Substitutions in an antibody Fv directed at a DUF1653 domain protein

The target is a DUF1653 domain-containing protein from Gammaproteobacteria: MSNSPERDNSLERDNSPERTNSPEPDIARGYYQHYKGAYYQVIDLARHSETEEWLVIYRPLYGDSGLWARPATMFAENVTIAGEELARFAFIGSQPPA

The starting Fv, numbered sequentially along each chain: VH: EVQLVESGGGLVQPGGSLRLSCAASGFTLSRAYMHWVRQAPGKGLEWVASIIPIIGITSYADSVKGRFTISADTSKNTAYLQMNSLRAEDTAVYYCARMNFGEPSPSQSDSDKDYWGQGTLVTVSS VL: DIQMTQSPSSLSASVGDRVTITCRASQSIYLVLAWYQQKPGKAPKLLIYSAFILASGVPSRFSGSRSGTDFTLTISSLQPEDFATYYCQQLSSGYTFGQGTKVEIK

This is the structural model for those sequences.
Amino acid sequence: MSNSPERDNSLERDNSPERTNSPEPDIARGYYQHYKGAYYQVIDLARHSETEEWLVIYRPLYGDSGLWARPATMFAENVTIAGEELARFAFIGSQPPA
Amino acid sequence: EVQLVESGGGLVQPGGSLRLSCAASGFTLSRAYMHWVRQAPGKGLEWVASIIPIIGITSYADSVKGRFTISADTSKNTAYLQMNSLRAEDTAVYYCARMNFGEPSPSQSDSDKDYWGQGTLVTVSS
Amino acid sequence: DIQMTQSPSSLSASVGDRVTITCRASQSIYLVLAWYQQKPGKAPKLLIYSAFILASGVPSRFSGSRSGTDFTLTISSLQPEDFATYYCQQLSSGYTFGQGTKVEIK
Repeated sequence: MSNSPERDNSLERDNSPERTNSPEPDIARGYYQHYKGAYYQVIDLARHSETEEWLVIYRPLYGDSGLWARPATMFAENVTIAGEELARFAFIGSQPPA
Repeated sequence: EVQLVESGGGLVQPGGSLRLSCAASGFTLSRAYMHWVRQAPGKGLEWVASIIPIIGITSYADSVKGRFTISADTSKNTAYLQMNSLRAEDTAVYYCARMNFGEPSPSQSDSDKDYWGQGTLVTVSS
Repeated sequence: DIQMTQSPSSLSASVGDRVTITCRASQSIYLVLAWYQQKPGKAPKLLIYSAFILASGVPSRFSGSRSGTDFTLTISSLQPEDFATYYCQQLSSGYTFGQGTKVEIK
């Protein structure tokens, strides 16, 4: 949890979230189902220009379908519900859900 | 307030056609997942068709594939179910429903509430 | 289509009883399973989504659980307003329902 958006390359912490040579996360582009049931599309991955952390660029397949950005680690994390550890976003494939 | 109102039900002969409408208010239909679910008298719920308007994807139960078509008209905020080649077993109350549970960000708590219309009766009888 | 096999088709119970209803999916459906309550002449009402999560306003006596492709709705202490028909629904591929379980007063 970083308060980075308001800091240009002035992050004072010794351990920047991502290094310039950090590999792209293993997060496939395509369609995902959130554990609550709604569908999302990962459009691409991008680096944050100030923190250099990897971001997942995605859109919900509902609402205004606007683009969202979420740190790759947070996108890929599991959630715990009723004692079960589950993917927050489960990959469906490169094709839209049927 | 979200409301869904079905219309277009009625009596039709086997082999006939009918178009159901689902007028939505309180939300923009093109921004939701829309479903048709039917219930024959004294029987259980049966999913019929769904549309994800933002990407134009439709899906159908095996029992209606090739005969029914779901669509949406965003200018009228209305979903439709075109029913062709109707059979006696299609006799049912037809509901439209919105059943989407999303969380685009932690601060945006989507409604945990499903929305259903009151249903429209379709009777297929000779 | 994914088949949802719901059991029992009906049961009789008294106020205060613990009631369990099960649904088995014909294949893995992850967690995208909902439970609905329906009273005669009314549209269904969502009780539980994502197999475990109570919908807003639903009493805590309702709970959901999963073991593999078997899903269970439990009412820990049946109340007079709980006599209704209950349905499971998978939302993984298509949106198919179980056959329903009618809970009747004993």

None of these antibodies has been made or assayed, so every structure and every effect on binding is a computed prediction.

1. The first variant is VH I52L, in CDR-H2, where the isoleucine rests against target Tyr39. It is far inferior by the score to the starting design, which remains the reference. The model cannot place this variant on the target with confidence, so there are no new contacts to interpret. Leucine has the same volume as isoleucine but branches one carbon farther out, and the site may depend on that difference in shape.

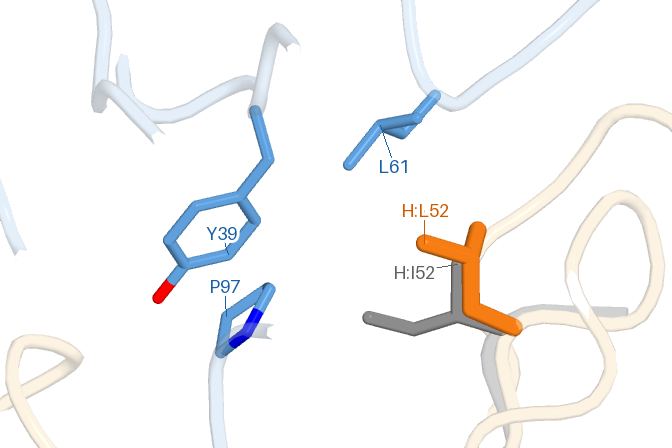
VH I52L beside target Tyr39, Leu61 and Pro97, with the old side chain in gray, the new one in orange and the target's residues in blue. These views use one predicted model apiece and draw its polar contacts as dashes; some don't hold up in repeat predictions, and the text doesn't count them.

2. VL F52M replaces a CDR-L2 phenylalanine that lies against target Ile81, Ala82 and Glu84. Predicted binding is about the same, and the reference stands. Methionine covers the same residues, while VH Ile54 picks up target Tyr62 elsewhere. This patch seems content with a flexible hydrophobic side chain in place of a ring.

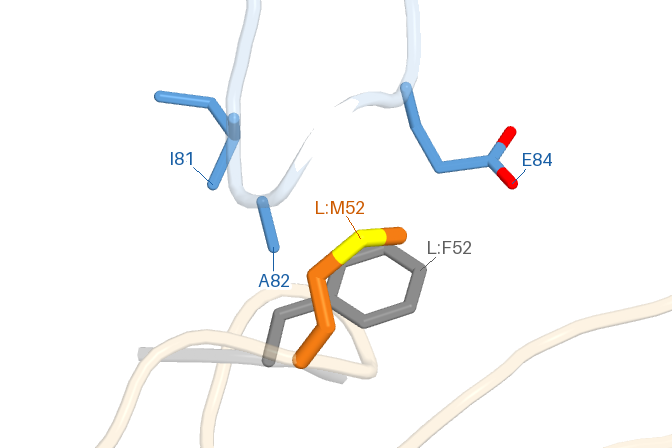
VL F52M with target Ile81, Ala82 and Glu84.

3. In CDR-L1, VL L31V shortens a leucine that touches target Leu86. The variant is predicted to bind better and becomes the reference. Valine keeps Leu86 and also meets target Tyr35. Farther off, VH Ile54, Ile55 and Pro106 gain target Tyr62, Pro97 and Met74, respectively, while VL Tyr30 loses target Ala90. The more compact side chain probably lets the Fv settle a little differently, which would explain changes so far from the substitution.

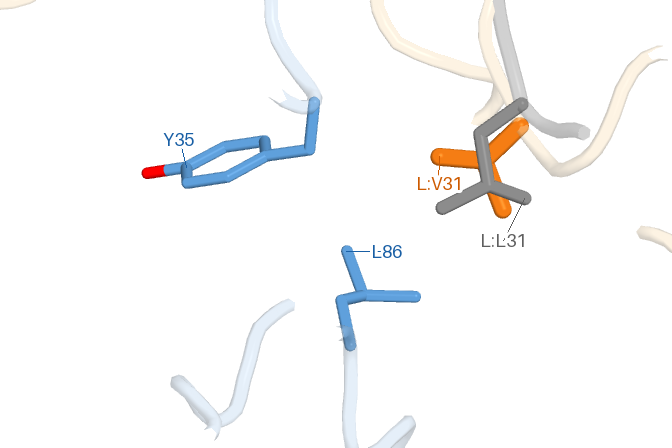
VL L31V with target Tyr35 and Leu86.

4. This variant combines VH R31K, S59F and S105G. Arg31, in CDR-H1, makes a main-chain hydrogen bond with target Gly63 and lies against Gly63 and Asp64. Ser59, in CDR-H2, only grazes target Ala98, and Ser105, in CDR-H3, touches target Trp68. The combination is superior by the score, and all three substitutions pass into the reference. Lys31 retains the interactions with Gly63 but lets go of Asp64, Phe59 lies on target Pro97 and Ala98, and Gly105 has no stable contact. VH Pro106 takes over from VH Pro104 on Trp68, and the backbones of VH Gly102 and VL Ser92 gain hydrogen bonds to target Lys36 and Gln33, respectively. VH Pro104 gives up its bond to target Tyr58, and VH Ile55 leaves Pro97. An aromatic ring against proline is a plausible gain, as is a glycine that lets the loop relax, but their contributions cannot be separated.

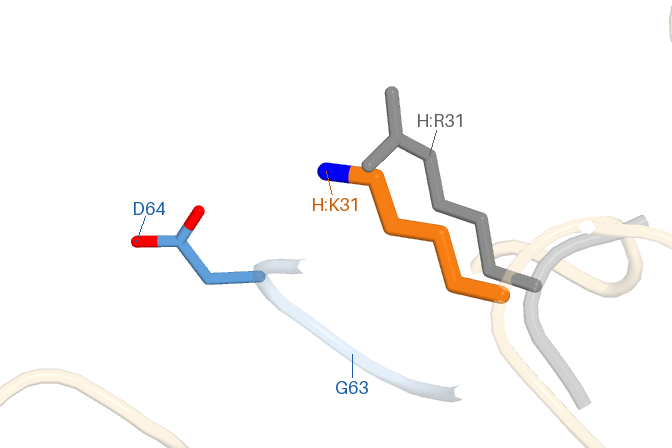
VH R31K with target Gly63 and Asp64.

5. VH S107T adds a methyl group to a CDR-H3 serine at the fringe of target Asp64 and Trp68. The score is essentially unchanged, so the serine stays. Threonine does settle against Asp64, but a small added contact with a charged surface residue is probably worth little.

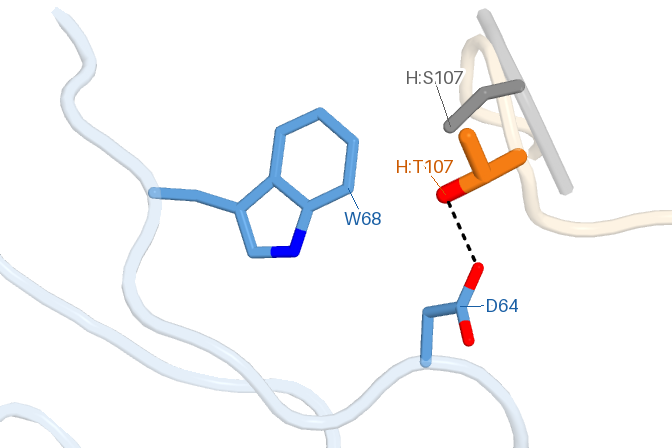
VH S107T with target Asp64 and Trp68.

6. VH F59S, which restores the starting serine, is paired with VH F101L. Phe59 covers target Pro97 and Ala98. Phe101, in CDR-H3, leans on target Lys36 and makes a main-chain hydrogen bond with target Ala38. The pair is predicted to bind much worse and is dropped. Ser59 only brushes Ala98, whereas Leu101 keeps both kinds of contact. VL Ser50 gains packing on target Tyr35, but the salt bridge from VH Asp112 to Lys36 disappears, as do backbone hydrogen bonds involving VH Glu103 and target Tyr62, and VL Ser92 and target Gln33. Removing either ring could be responsible.

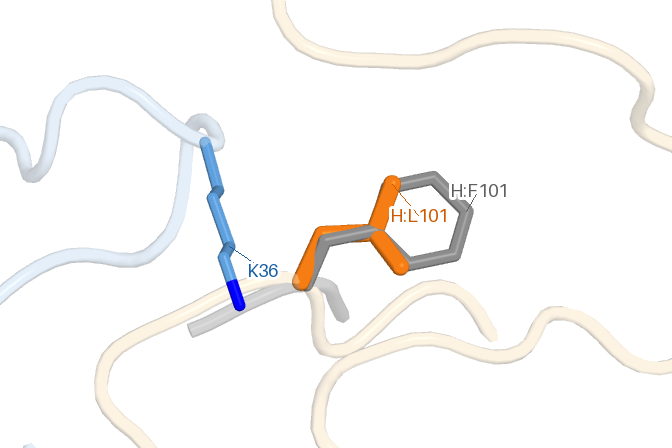
VH F101L with target Lys36.

7. VH Y33G removes a CDR-H1 side chain that sits among target Ala38, Tyr39, Leu61 and Tyr62 and hydrogen-bonds to the Tyr39 backbone. By the score the variant is far inferior, and the tyrosine is retained. Glycine makes no lasting contact with the target. The likely cost is a gap where the ring was, together with the loss of the hydrogen bond.

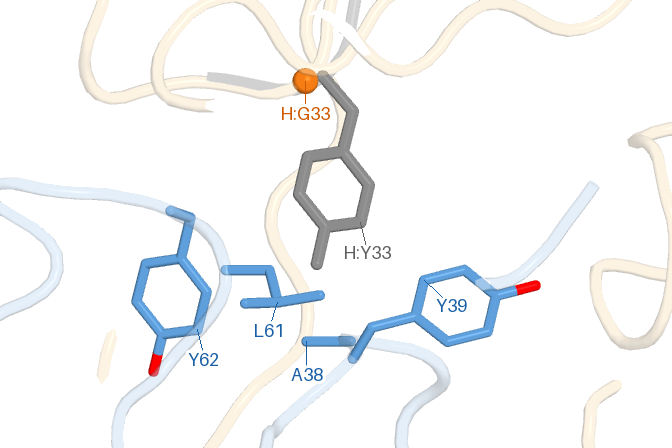
VH Y33G with target Ala38, Tyr39, Leu61 and Tyr62.

8. Here VH F101Y accompanies VL S50W. Phe101 has its ring on target Lys36 and its main chain bonded to target Ala38, while Ser50, in CDR-L2, hydrogen-bonds to the backbone of target Tyr35. The model predicts much worse binding, and neither substitution is kept. Tyr101 preserves the main-chain bond but leaves Lys36, which Trp50 now contacts without bonding to Tyr35. VL Ser92 also loses a backbone hydrogen bond to target Tyr39. Both side chains grow near the same target loop, so crowding is a reasonable suspicion, though this variant cannot assign the blame.

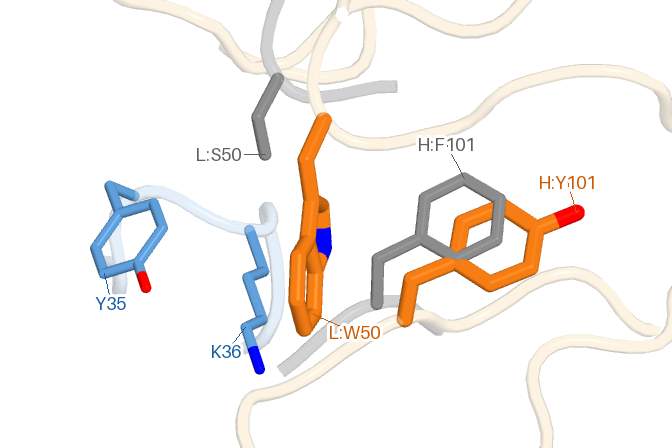
VH F101Y and VL S50W with target Tyr35 and Lys36.

9. VH Y33P, N100H and S107T are made together. Tyr33 has its contacts with target Ala38, Tyr39, Leu61 and Tyr62, including the hydrogen bond. In CDR-H3, Asn100 only skims Tyr62, and Ser107 is marginal to target Asp64 and Trp68. This variant ranks far below the reference by the score and is set aside. Pro33 holds on to Tyr62 alone, His100 also lies against Tyr62, and Thr107 has no consistent partner. The bond from VL Ser92 to target Gln33 is lost too. Since S107T was neutral alone and Y33G was costly alone, losing the tyrosine is the likeliest cause, with the histidine's effect unknown.

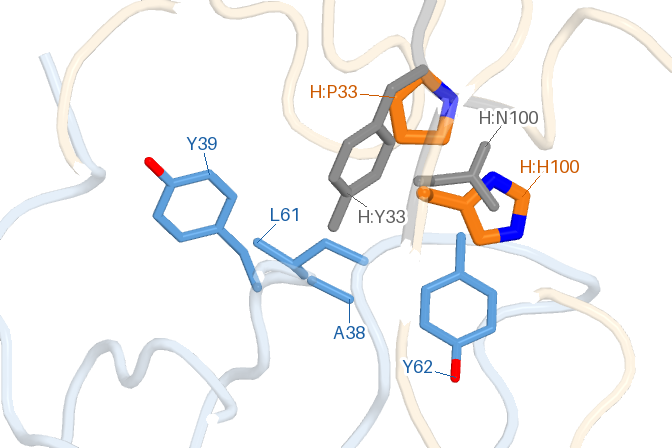
VH Y33P and N100H with target Ala38, Tyr39, Leu61 and Tyr62.

10. VH F101V and D112N alter two CDR-H3 partners of target Lys36. Phe101 packs against it, besides bonding to the target Ala38 backbone, and Asp112 forms a salt bridge with it. Predicted binding is worse, and the reference is unchanged. Val101 hardly reaches target Lys36, Gly37 and Ala38, and the uncharged Asn112 has no steady contact. The hydrogen bonds from VH Gly102 to Lys36 and from VL Ser92 to target Gln33 go, along with the salt bridge between VH Glu103 and target Arg70. A lysine is well served by a ring along its aliphatic stem and a carboxylate at its tip, and removing both probably accounts for the decline.

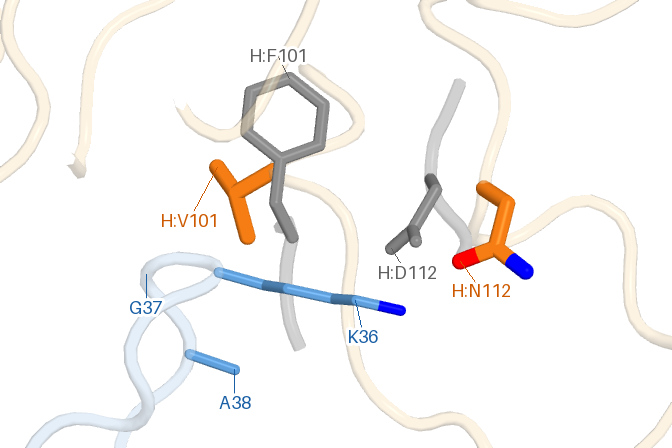
VH F101V and D112N with target Lys36, Gly37 and Ala38.

11. VL S93T changes a CDR-L3 serine that is only just within reach of target Ala98. The two designs are about level by the score, and the reference stays. Threonine is equally peripheral, so its methyl group presumably finds little to cover.

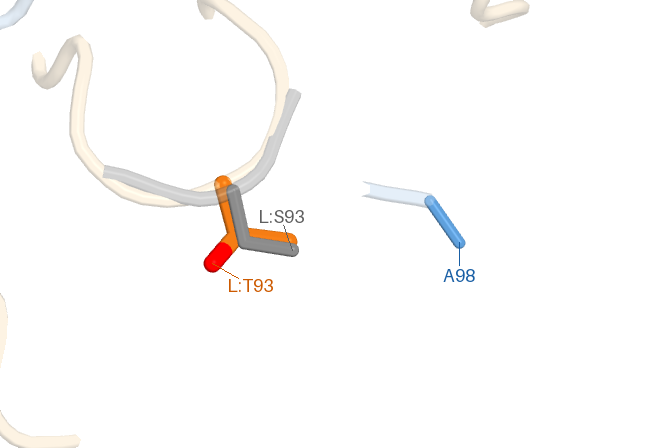
VL S93T with target Ala98.

12. VH S111P is combined with VL I53L. Ser111, in CDR-H3, makes only a glancing contact with target Tyr62, and Ile53, in CDR-L2, rests on target Ile81. The variant is predicted to bind better, and the reference now carries both substitutions. Leu53 keeps Ile81 and extends to target Lys36. Pro111 makes no stable contact itself, but VH Glu103, in the same loop, now packs against target Tyr40, Arg70 and Phe89. Proline may steady the long CDR-H3 while leucine adds cover for the lysine, although neither is tested alone.

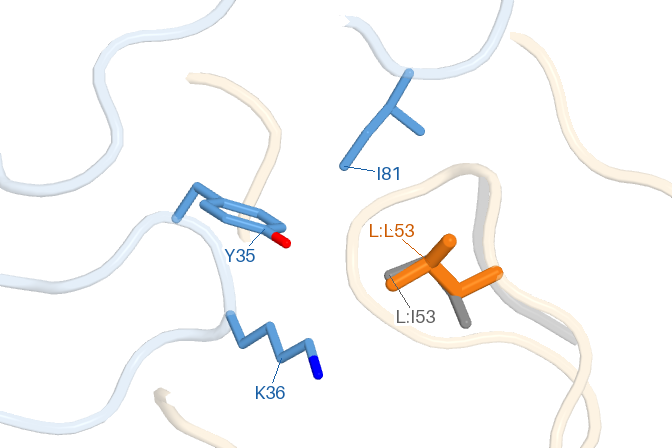
VL I53L with target Tyr35, Lys36 and Ile81.

13. VL S50L puts leucine where the serine hydrogen-bonds to the target Tyr35 backbone and now also touches target Lys36. It is far inferior by the score and is not adopted. Leucine contacts both residues but cannot make the side-chain hydrogen bond. VH Gly102 loses its bond to Lys36, VH Asn100 leaves target Tyr62, and VH Glu103 leaves target Tyr40. New contacts from VH Ile55 to target Tyr31 and from VH Phe59 to target Tyr39 do not compensate. The larger group probably displaces the Fv while leaving a backbone polar group without its partner.

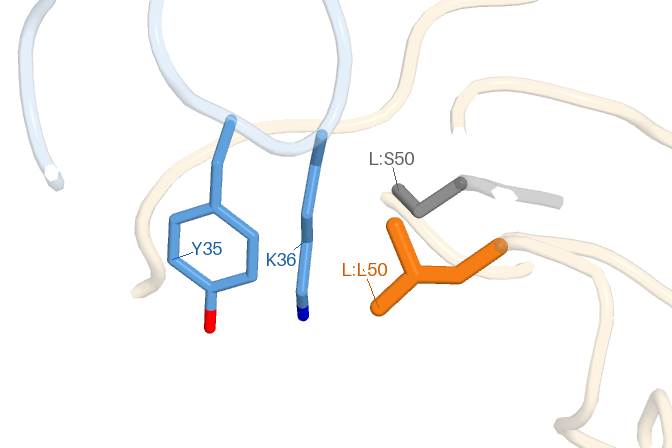
VL S50L with target Tyr35 and Lys36.

14. VH Y33F deletes just the hydroxyl from the tyrosine that bonds to the target Tyr39 backbone and packs among target Ala38, Tyr39, Leu61 and Tyr62. Binding is predicted to be much worse, so Tyr33 remains. Phenylalanine touches only Tyr39. VL Tyr95 gains a hydrogen bond to that residue, but VH Ile57 loses target Pro97, VH Glu103 loses target Tyr40, and VH Ser107 loses its main-chain bond with target Asp64. Taken with the glycine and proline variants, this suggests that a ring is not enough: the hydroxyl appears to hold it in place.

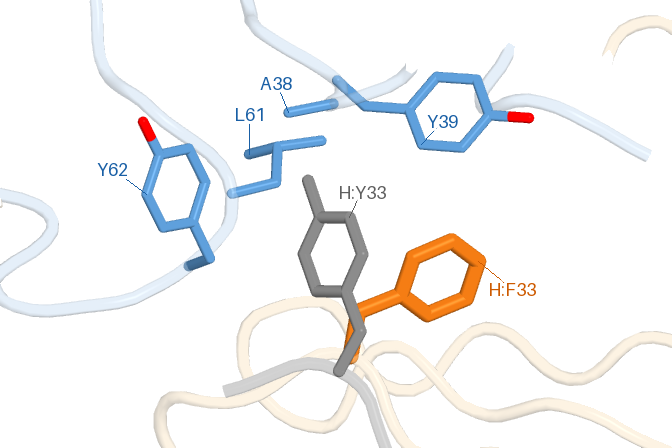
VH Y33F with target Ala38, Tyr39, Leu61 and Tyr62.

15. VL S93N returns to the serine at the edge of target Ala98. There is no appreciable change in the score, and the serine is kept. Asparagine, like threonine, scarcely meets the target, which suggests that this position is indifferent among small polar residues.

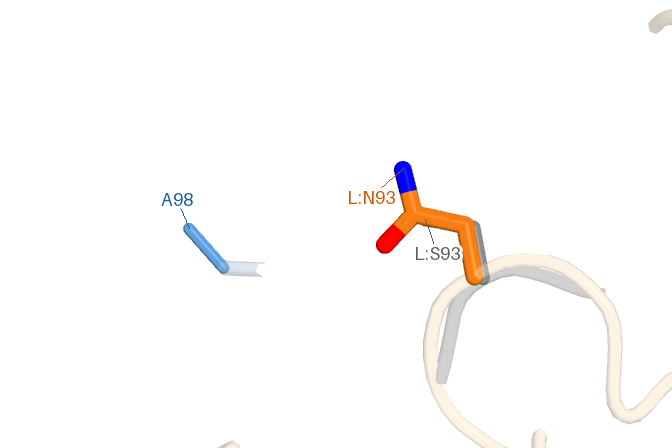
VL S93N with target Ala98.

16. VL S50W is now made alone, replacing the serine that bonds to the target Tyr35 backbone and touches target Lys36. The variant is predicted to bind far worse and is discarded. No reliable placement on the target emerges. Together with the leucine result, this points to a tight site that needs a small hydrogen-bonding group. It also suggests that tryptophan could have sufficed for the loss in variant 8, leaving VH F101Y unresolved.

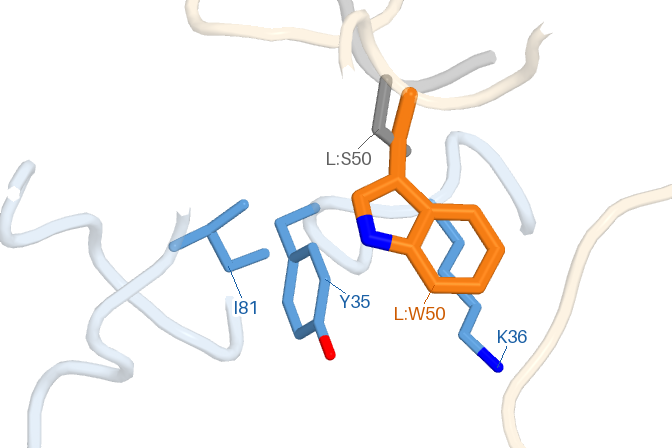
VL S50W with target Tyr35, Lys36 and Ile81.

17. VH I55M is paired with VH S107F. Ile55, in CDR-H2, lies on target Leu61, and Ser107 touches target Trp68 and shares a main-chain hydrogen bond with target Asp64. The pair is comparable to the reference by the score and is not carried forward. Met55 keeps Leu61. Phe107 spreads over target Pro60, Tyr62 and Trp68, but the bond with Asp64 is gone and VH Asn100 loses Tyr62. The added packing may simply balance those losses.

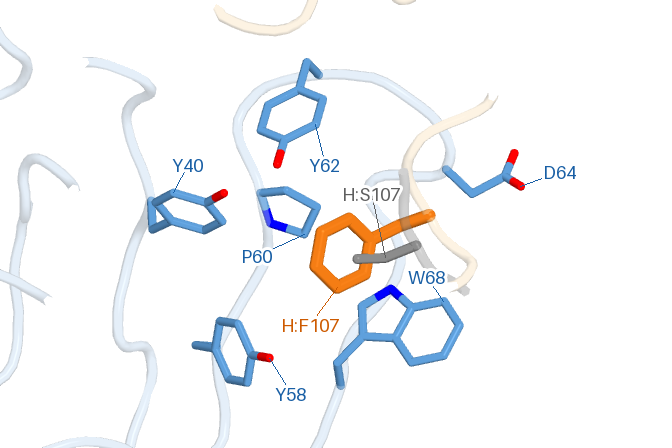
VH S107F with target Tyr40, Tyr58, Pro60, Tyr62, Asp64 and Trp68.

The best design overall is variant 12, which carries VH R31K, S59F, S105G and S111P with VL L31V and I53L. It is far superior by the score to the starting Fv, and its interface is modelled with confidence.

Its sequence is: VH: EVQLVESGGGLVQPGGSLRLSCAASGFTLSKAYMHWVRQAPGKGLEWVASIIPIIGITFYADSVKGRFTISADTSKNTAYLQMNSLRAEDTAVYYCARMNFGEPGPSQSDPDKDYWGQGTLVTVSS VL: DIQMTQSPSSLSASVGDRVTITCRASQSIYVVLAWYQQKPGKAPKLLIYSAFLLASGVPSRFSGSRSGTDFTLTISSLQPEDFATYYCQQLSSGYTFGQGTKVEIK

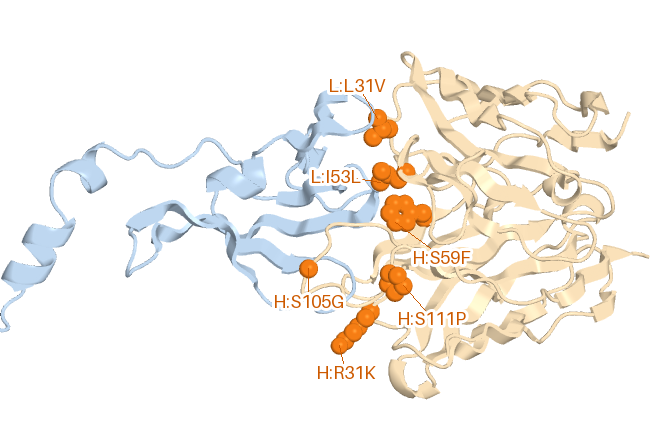
The whole final complex, with the target in pale blue, the Fv in pale orange and the side chains that differ from the start as orange spheres.

The predictions favor a binder that combines close packing with hydrogen bonds to the target's backbone at Tyr35 and Tyr39. The clearest preferences are a tyrosine, hydroxyl included, at VH 33, a small hydrogen-bonding serine at VL 50, and isoleucine over leucine at VH 52. Target Lys36 is enclosed by VH Phe101, VL Tyr49 and VL Leu53 and paired with VH Asp112. Keeping the ring at VH 101 and the acid at VH 112 is favored, although neither was changed alone. VH Glu103 forms salt bridges with target Arg70 and Arg88, as VL Arg66 does with target Glu84, but these were never substituted.

Around that core, the models prefer a compact valine at VL 31, against target Tyr35 and Leu86. Phenylalanine at VH 59, leucine at VL 53, and glycine and proline at VH 105 and 111 are supported only as parts of combinations. VL 52, VL 93 and VH 107 tolerate some change without predicted gain. The things to avoid are bulk at VL 50, loss of the VH Tyr33 hydroxyl, and the assumption that a chemically similar residue will fit a closely packed site.